Designing a Minibinder for a Bet v I/Major Latex Protein

The target is a Bet v I/Major latex protein domain-containing protein from flowering plants (Mesangiospermae), and the sequence may represent just one domain.

Target sequence: MVAGSFSNDYESPIAVDRLWKAGVLDAHVLMPTLLPEFVASAGVVEGDGGVGTVKQFNFTEVVKEHGFVKDRVDVLDAENHVFKYSVVEGGLLGSRLKSYSYELKFEAAADGGSKGKLTVEYDTVDDSLLTGEEEGKLTFGLVAMMKALEGYLQANPALYA

Starting minibinder, 75 residues: SELEKMTREEMKEKIAESKKEVPYYEKLHAKLMAIVYQPGIDDVEREKTFLKAVEAKAQTPINEGIIRELRELLA

Co-folded model of the target and the binder:
Amino acid sequence: MVAGSFSNDYESPIAVDRLWKAGVLDAHVLMPTLLPEFVASAGVVEGDGGVGTVKQFNFTEVVKEHGFVKDRVDVLDAENHVFKYSVVEGGLLGSRLKSYSYELKFEAAADGGSKGKLTVEYDTVDDSLLTGEEEGKLTFGLVAMMKALEGYLQANPALYA
Amino acid sequence: SELEKMTREEMKEKIAESKKEVPYYEKLHAKLMAIVYQPGIDDVEREKTFLKAVEAKAQTPINEGIIRELRELLA
Repeated sequence: MVAGSFSNDYESPIAVDRLWKAGVLDAHVLMPTLLPEFVASAGVVEGDGGVGTVKQFNFTEVVKEHGFVKDRVDVLDAENHVFKYSVVEGGLLGSRLKSYSYELKFEAAADGGSKGKLTVEYDTVDDSLLTGEEEGKLTFGLVAMMKALEGYLQANPALYA
Repeated sequence: SELEKMTREEMKEKIAESKKEVPYYEKLHAKLMAIVYQPGIDDVEREKTFLKAVEAKAQTPINEGIIRELRELLA
């Protein structure tokens, strides 16, 4: 077992509050709507949306995993736009990873858009760290969601305003 | 917005451009998704191609939004 961590920076033309509302608070509504080829269904299975809430995302065969993940909300700091969650069931748990969690942090950019950082922390089942390819698999869904949100929110400026 | 800074001639030209881009990106999305669904495709290639397909799909509503906004500005 080894602990690892990696981060990716990202930028968006979308204002930070809109990304927060759509991409964090409503992700389980929007992902199956905007990315039906990737997320077959999603929803809240426990909780009211706050810390401790568990959300389930059921995937299609676009990714090798034909299963699901359940994510538990660990931090939901709307003032500072910090969202942390842990995978508690499914995904790579038990096969590749003993544990893994995500942090999304957003900041307003000077031009009215936003800047962000995605961090993944993990513990492996074996003694080998994740490769760059494996890191990409852990961020694939978030990258896809960000691309879809930019199109959707640019086309609909009143949504999540 | 950047669109509000354009001249009227630039706005008309951008509308014409964006109208052509809608069917272009729709065709690109369809082509990329056909690759995504190819039997036996490598997982890494499938995922990379799907991200490109998502990016192409997103261009349609963006271009439709540009057309809508510029028409309002020219009105």

The site is largely helical. Target residues Leu35, Phe38, Val62, Phe140, Val143, Ala144 and Ala148 offer hydrophobic surface, accompanied by charged Glu37, Lys64, Glu133, Lys137 and Lys147. The binder's second helix lies along this surface and extends to target Gly151 and Ala155. All structures and binding effects here are computed predictions, not measurements.

1. The edit is Ala58 to Asn, in the second helix, where alanine only grazes target Lys147 and Gly151. Once it is made, the binder is predicted to bind more tightly. Asn58 hydrogen-bonds to the Lys147 backbone and rests against Gly151, so its longer polar side chain probably bridges a gap. Binder Phe50 also gains contact with target Leu35, and binder Pro61 with target Ala155. The edit is kept.

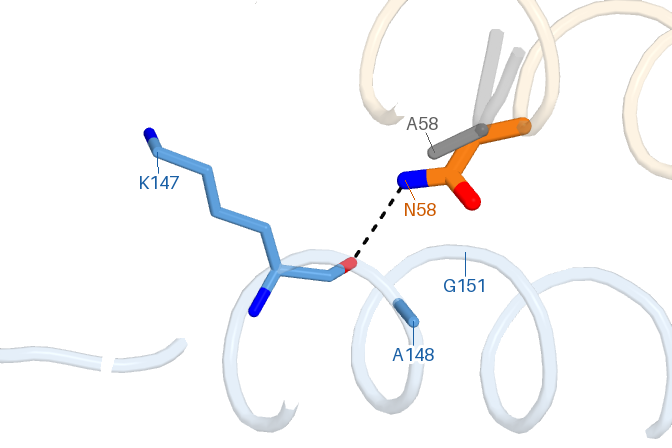
Ala58 to Asn beside target Lys147, Ala148 and Gly151, with the old side chain gray, the new one orange and target residues blue. Here and below, any dashes link polar atoms that lie close in one sampled model; the text goes by what most predictions agree on, which may be fewer bonds.

2. Glu47 to Gln changes a second-helix residue that forms a salt bridge with target Lys137 and lies against Phe140. Introduced into this binder, it is predicted to be neutral for binding. Gln47 retains only the Phe140 contact, suggesting that the salt bridge adds little. Glu47 stays.

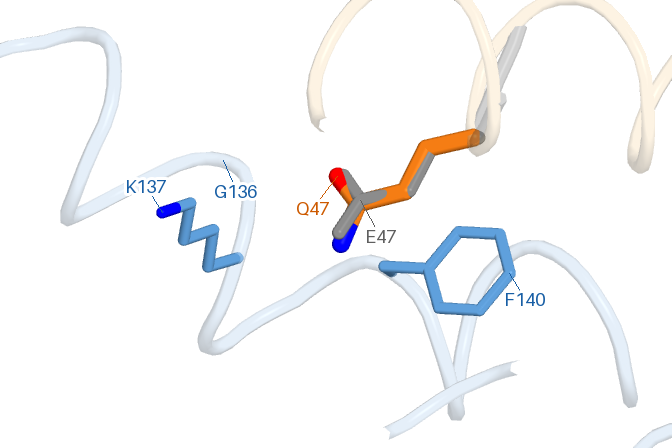
Glu47 to Gln, with target Gly136, Lys137 and Phe140.

3. Leu70 to Ala shortens a side chain late in the second helix that has no stable target contact. We'd expect binding far weaker than that of the best design so far. The variant cannot be placed reliably on the target. Interface contacts do not explain this, though leucine may support the binder's own fold. Leu70 stays.

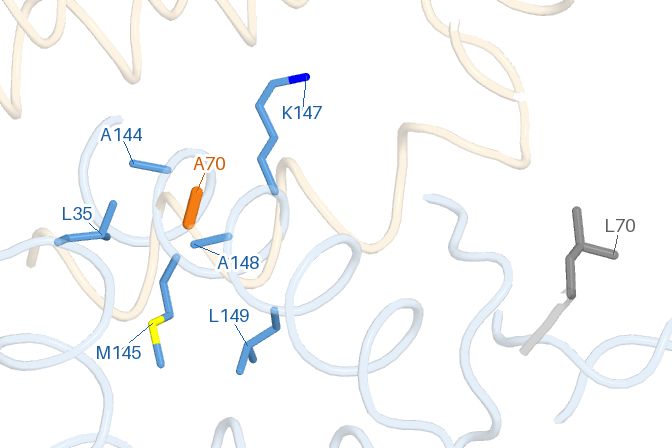
Leu70 to Ala, overlaid on the earlier pose, with target Leu35, Ala144 and Ala148.

4. Gly65 to Ser adds a side chain at a second-helix position with no lasting target contact. Per the model, binding moves upward. Ser65 touches target Ala155 and hydrogen-bonds to its backbone, while binder Pro61 eases away from it. The new contacts may help, as may replacing a flexible glycine within a helix. Ser65 is carried forward with Asn58.

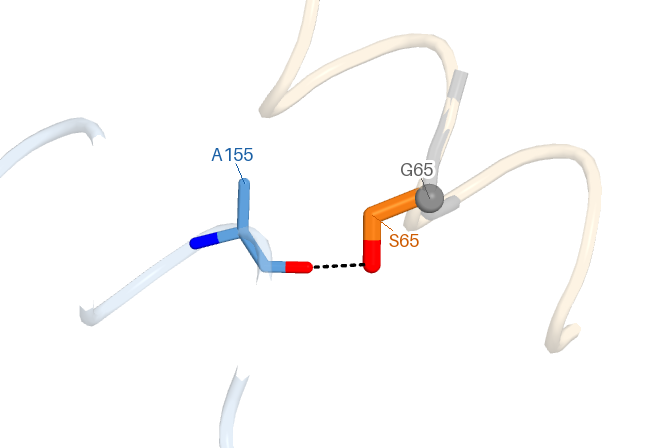
Gly65 to Ser, with target Ala155.

5. This round combines Glu47 to Gln, Gln59 to Glu and Glu72 to Ala, all in the second helix. Of these residues, only Glu47 steadily touches the target, now just at Phe140. Put simply, the modelled binder sticks far less tightly. No dependable bound arrangement emerges. Gln47 was neutral earlier, so suspicion falls on the other edits or the combination. None is kept.

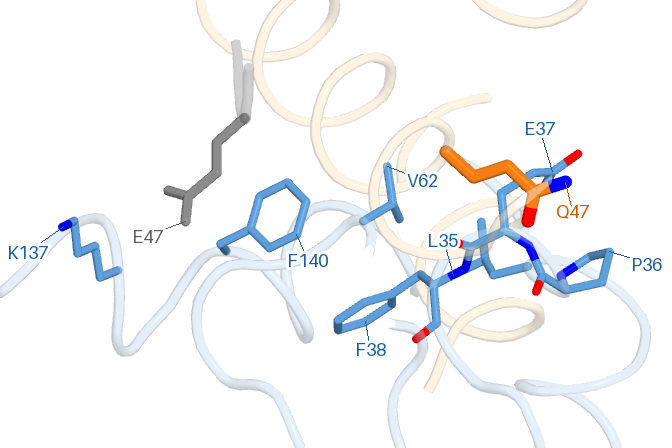
Glu47 to Gln, overlaid on the earlier pose, with target Phe38, Lys137 and Phe140.

6. Met11 to Lys and Lys27 to Glu, in the first helix, accompany Pro61 to Leu in the second. The first two positions lack stable target contacts, and Pro61 brushes target Ala155. With these edits in place, predicted binding is tighter. Leu61 lightly touches target Gly151, Tyr152 and Ala155, while the other two remain unengaged. Binder Val54 loses target Leu35, binder Lys57 its salt bridge to target Glu37, and binder Ser65 its hydrogen bond. Removing proline may relieve helical strain, but no edit can be credited alone. All three are kept.

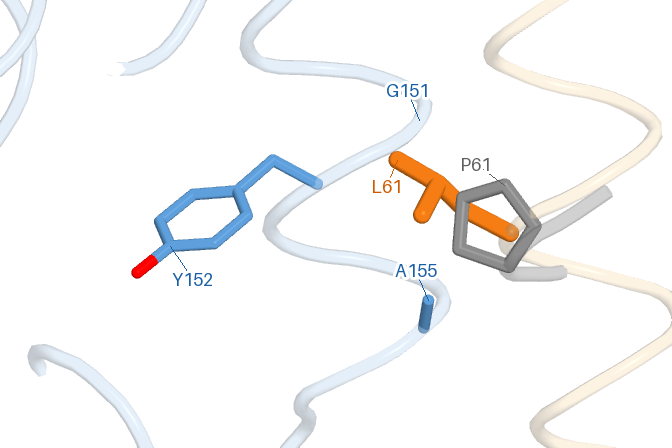
Pro61 to Leu, with target Gly151, Tyr152 and Ala155.

7. Glu55 to Lys reverses the charge of a second-helix residue that lies against target Lys147 and forms a salt bridge with it. In this binder, the change is computed to be neutral. Lys55 keeps the packing without the bridge, so charge pairing here seems dispensable. Glu55 stays.

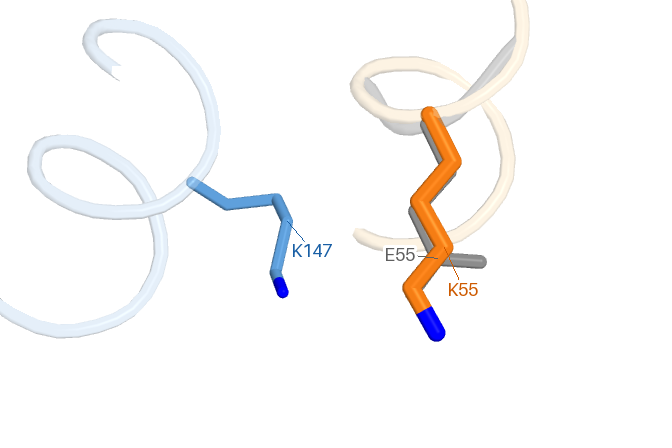
Glu55 to Lys, with target Lys147.

8. Glu47 to Met puts a hydrophobic side chain where glutamate meets target Phe140. We'd expect binding on par with the best design so far. Met47 contacts both target Lys137 and Phe140. Glutamate, glutamine and methionine all reach that ring, suggesting that length matters more than charge. The edit is dropped.

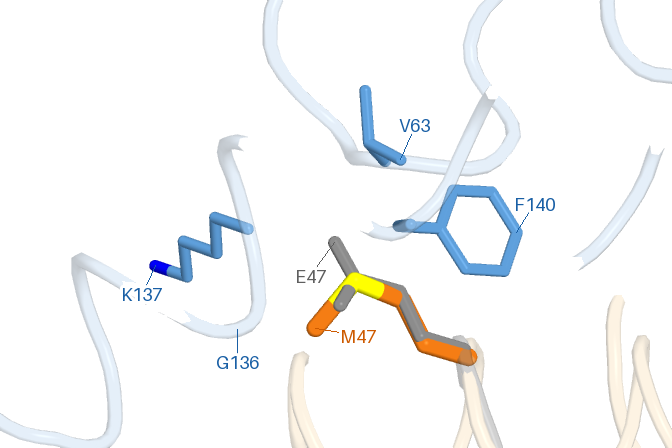
Glu47 to Met, with target Lys137 and Phe140.

9. Val54 to Ala trims a second-helix residue nestled against target Lys147 and Ala148. Per the model, binding moves downward. Ala54 only skims Lys147, and binder Asp42 comes near the like-charged target Glu133. Valine's two extra methyl groups probably fill space that alanine leaves empty. Val54 stays.

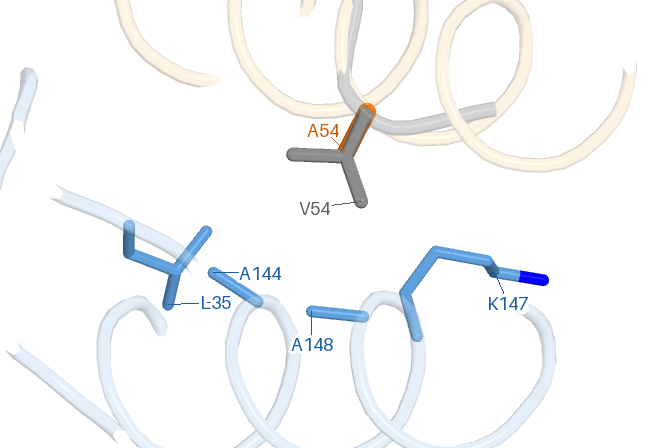
Val54 to Ala, with target Leu35, Lys147 and Ala148.

10. Arg46 to His alters a residue early in the second helix that contacts target Val62 and hydrogen-bonds to its backbone. Put simply, the binder is predicted to stick about as before. His46 lies against target Val62 and Lys64 without that bond. Binder Phe50 gains target Ala144 and binder Lys57 regains its salt bridge, but binder Asp43 approaches the like-charged target Glu133. These changes may cancel out. Arg46 stays.

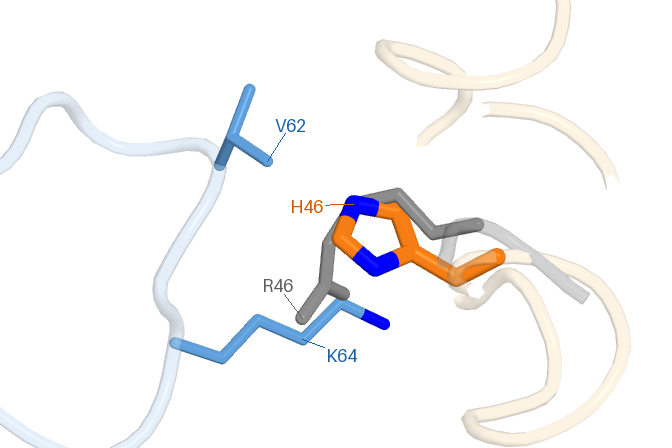
Arg46 to His, with target Val62 and Lys64.

11. The edits are Ile41 to Met, Arg46 to Leu and Phe50 to Arg. Ile41, in the binder's loop, grazes target Lys64, Arg46 bonds to target Val62, and second-helix Phe50 sits among target Leu35, Glu37, Phe38 and Phe140. Once all three are made, predicted binding is far looser. Met41 and Leu46 merely brush Lys64. Arg50 contacts Phe38, Val62 and Phe140 and bonds to the Val62 backbone. Placing a charge in this hydrophobic patch is a plausible cause, though it is not tested alone. All are discarded.

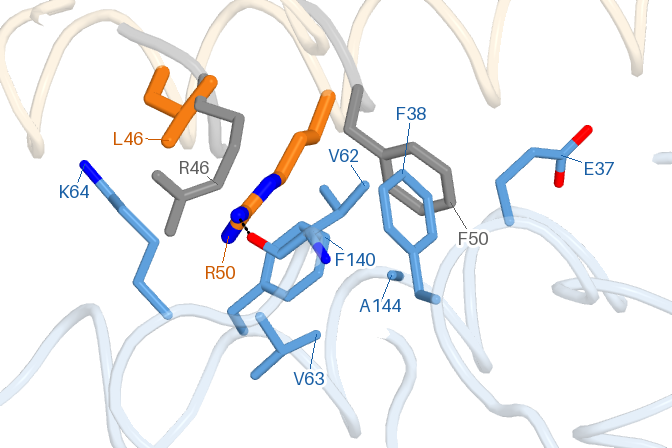
Phe50 to Arg and Arg46 to Leu, with target Phe38, Val62, Lys64 and Phe140.

12. Ser65 to Ile enlarges a residue resting on target Ala155. Introduced here, it is a large predicted setback. Ile65 still contacts Ala155, but binder Ile62 loses target Gln154. Isoleucine branches right beside the backbone, which may crowd the closely spaced helices. Ser65 stays.

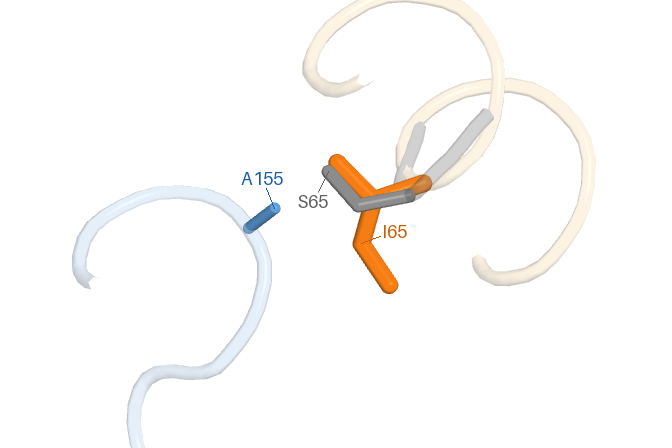
Ser65 to Ile, with target Ala155.

13. Arg46 to Glu reverses the charge of the residue bonded to target Val62. We'd expect much weaker binding than for the best design so far. Glu46 holds no stable contact, the binder shifts, and its Glu55 loses packing against target Lys147. Glutamate cannot donate the hydrogen bond, and target Glu61 and Glu65 may repel it. Since histidine is tolerated without that bond, charge is the likelier cause. Arg46 stays.

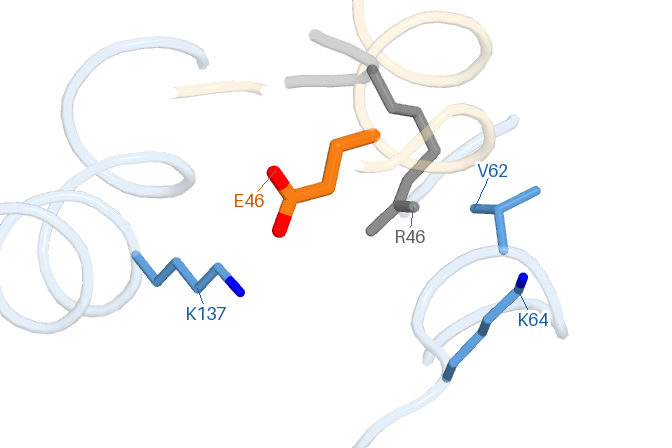
Arg46 to Glu, with target Val62, Lys64 and Lys137.

14. Arg46 to Gln replaces the same partner of target Val62 with an uncharged amide. Per the model, binding moves neither up nor down. Gln46 only grazes target Val62 and Lys64. The backbone of binder Ile41 gains a hydrogen bond to Lys64, while binder Asp42 and Asp43 approach target Glu133. Glutamine resembles glutamate in size, which again implicates negative charge in the previous round. The edit is dropped.

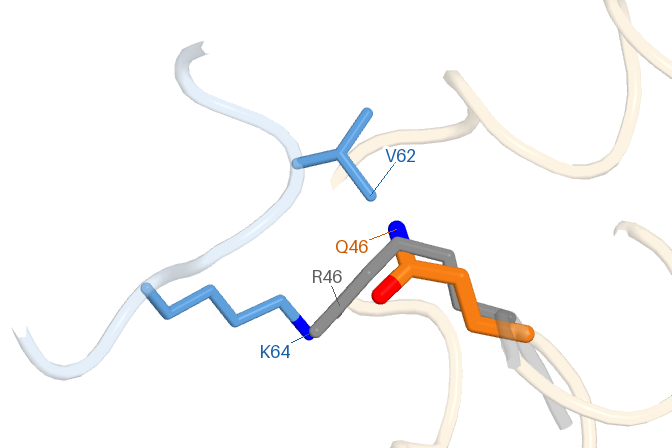
Arg46 to Gln, with target Val62 and Lys64.

15. Ser65 to Trp places a large ring system where serine meets target Ala155. Put simply, the modelled binder sticks about as tightly as before. Trp65 contacts both target Ala155 and Pro157. Size alone therefore cannot explain the isoleucine result, and tryptophan may fit because it branches farther from the backbone. Ser65 stays.

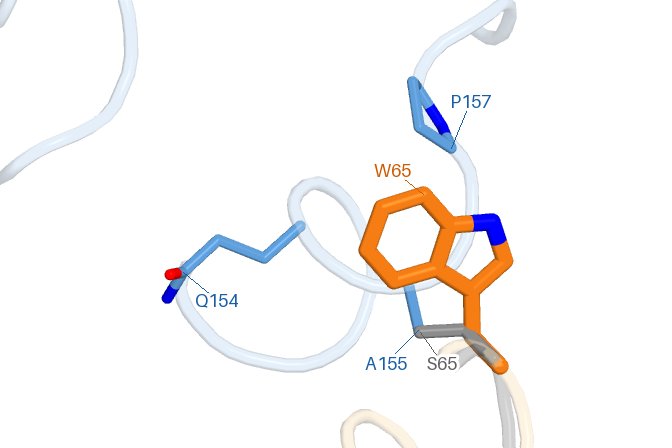
Ser65 to Trp, with target Gln154, Ala155 and Pro157.

16. Arg46 to Lys preserves the positive charge at the contact with target Val62. With lysine in place, predicted binding is essentially unchanged. Lys46 keeps the backbone hydrogen bond but not the packing, so arginine's particular shape appears unnecessary. The edit is not kept.

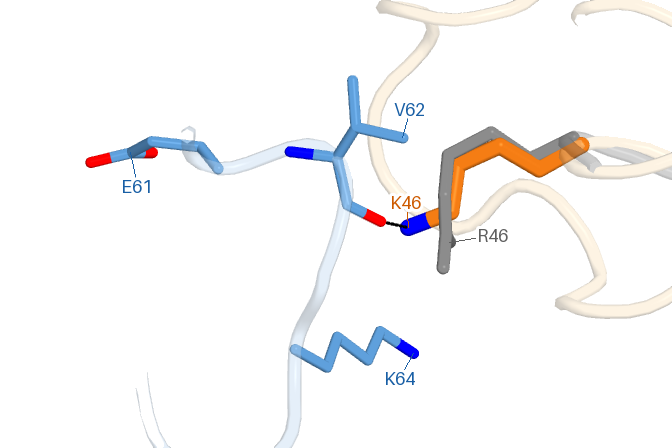
Arg46 to Lys, with target Glu61, Val62 and Lys64.

17. Asn58 to Tyr replaces the residue that bonds to the backbone of target Lys147 and rests on Gly151. Introduced into this binder, it is a predicted setback. Tyr58 bonds instead to the backbone of target Leu34 and contacts Leu34, Ala148, Gly151 and Tyr152. Binder Val54 and Ser65 recover the contacts lost in round 6, while binder Asp43 loses packing against target Lys137. The added contacts do not explain the decline, though compact asparagine may simply fit better. Asn58 stays.

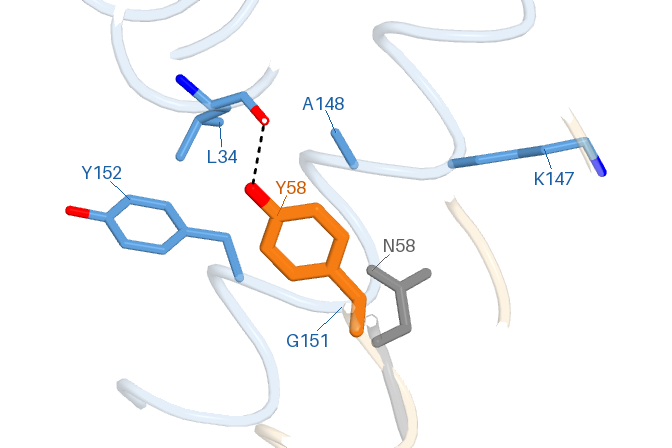
Asn58 to Tyr, with target Leu34, Lys147, Gly151 and Tyr152.

18. Arg46 to Glu, Leu51 to Phe and Ser65 to Ile come together. Arg46 meets target Val62, Ser65 meets target Ala155, and second-helix Leu51 lies against target Phe140, Val143, Ala144 and Lys147. We'd expect far weaker binding for this variant. No reliable complex is predicted. Glu46 and Ile65 are each damaging alone and probably suffice to explain this, leaving the effect of Phe51 unknown. None is kept.

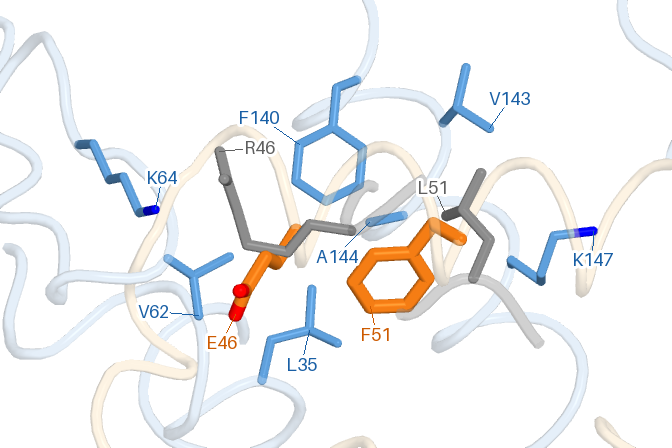
Leu51 to Phe and Arg46 to Glu, overlaid on the earlier pose, with target Val62, Phe140 and Val143.

The best design overall comes from round 6 and is predicted to bind far better than the start. It carries Met11 to Lys, Lys27 to Glu, Ala58 to Asn, Pro61 to Leu and Gly65 to Ser.

Final sequence: SELEKMTREEKKEKIAESKKEVPYYEELHAKLMAIVYQPGIDDVEREKTFLKAVEAKNQTLINESIIRELRELLA

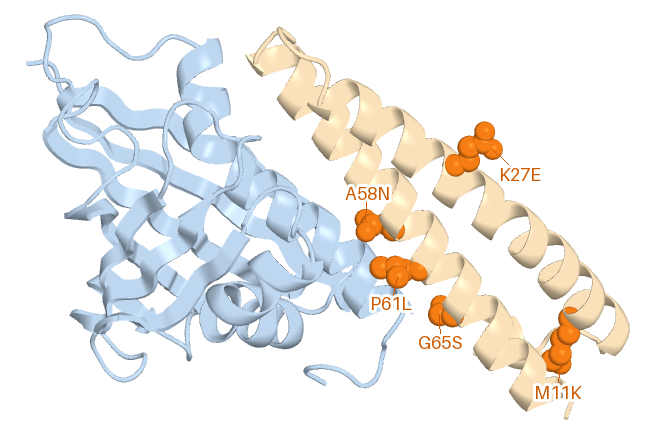
The final complex, with the target pale blue, the binder pale orange and side chains that differ from the start as orange spheres.

The predictions favor a binder helix that presents hydrophobic Phe50, Leu51 and Val54 to the target surface around Phe38, Phe140 and Ala148. Farther along the binder, they favor asparagine at 58, reaching the backbone of target Lys147, and serine at 65, against target Ala155, where tryptophan is also tolerated. Leucine at 61 is favored as part of a group with Lys11 and Glu27.

Binder position 46 accepts positive or neutral polar residues, 47 accepts several long side chains, and 55 accepts either charge. The predictions argue against glutamate at 46, alanine at 54 or 70, tyrosine at 58, isoleucine at 65 and, less certainly, arginine in place of Phe50.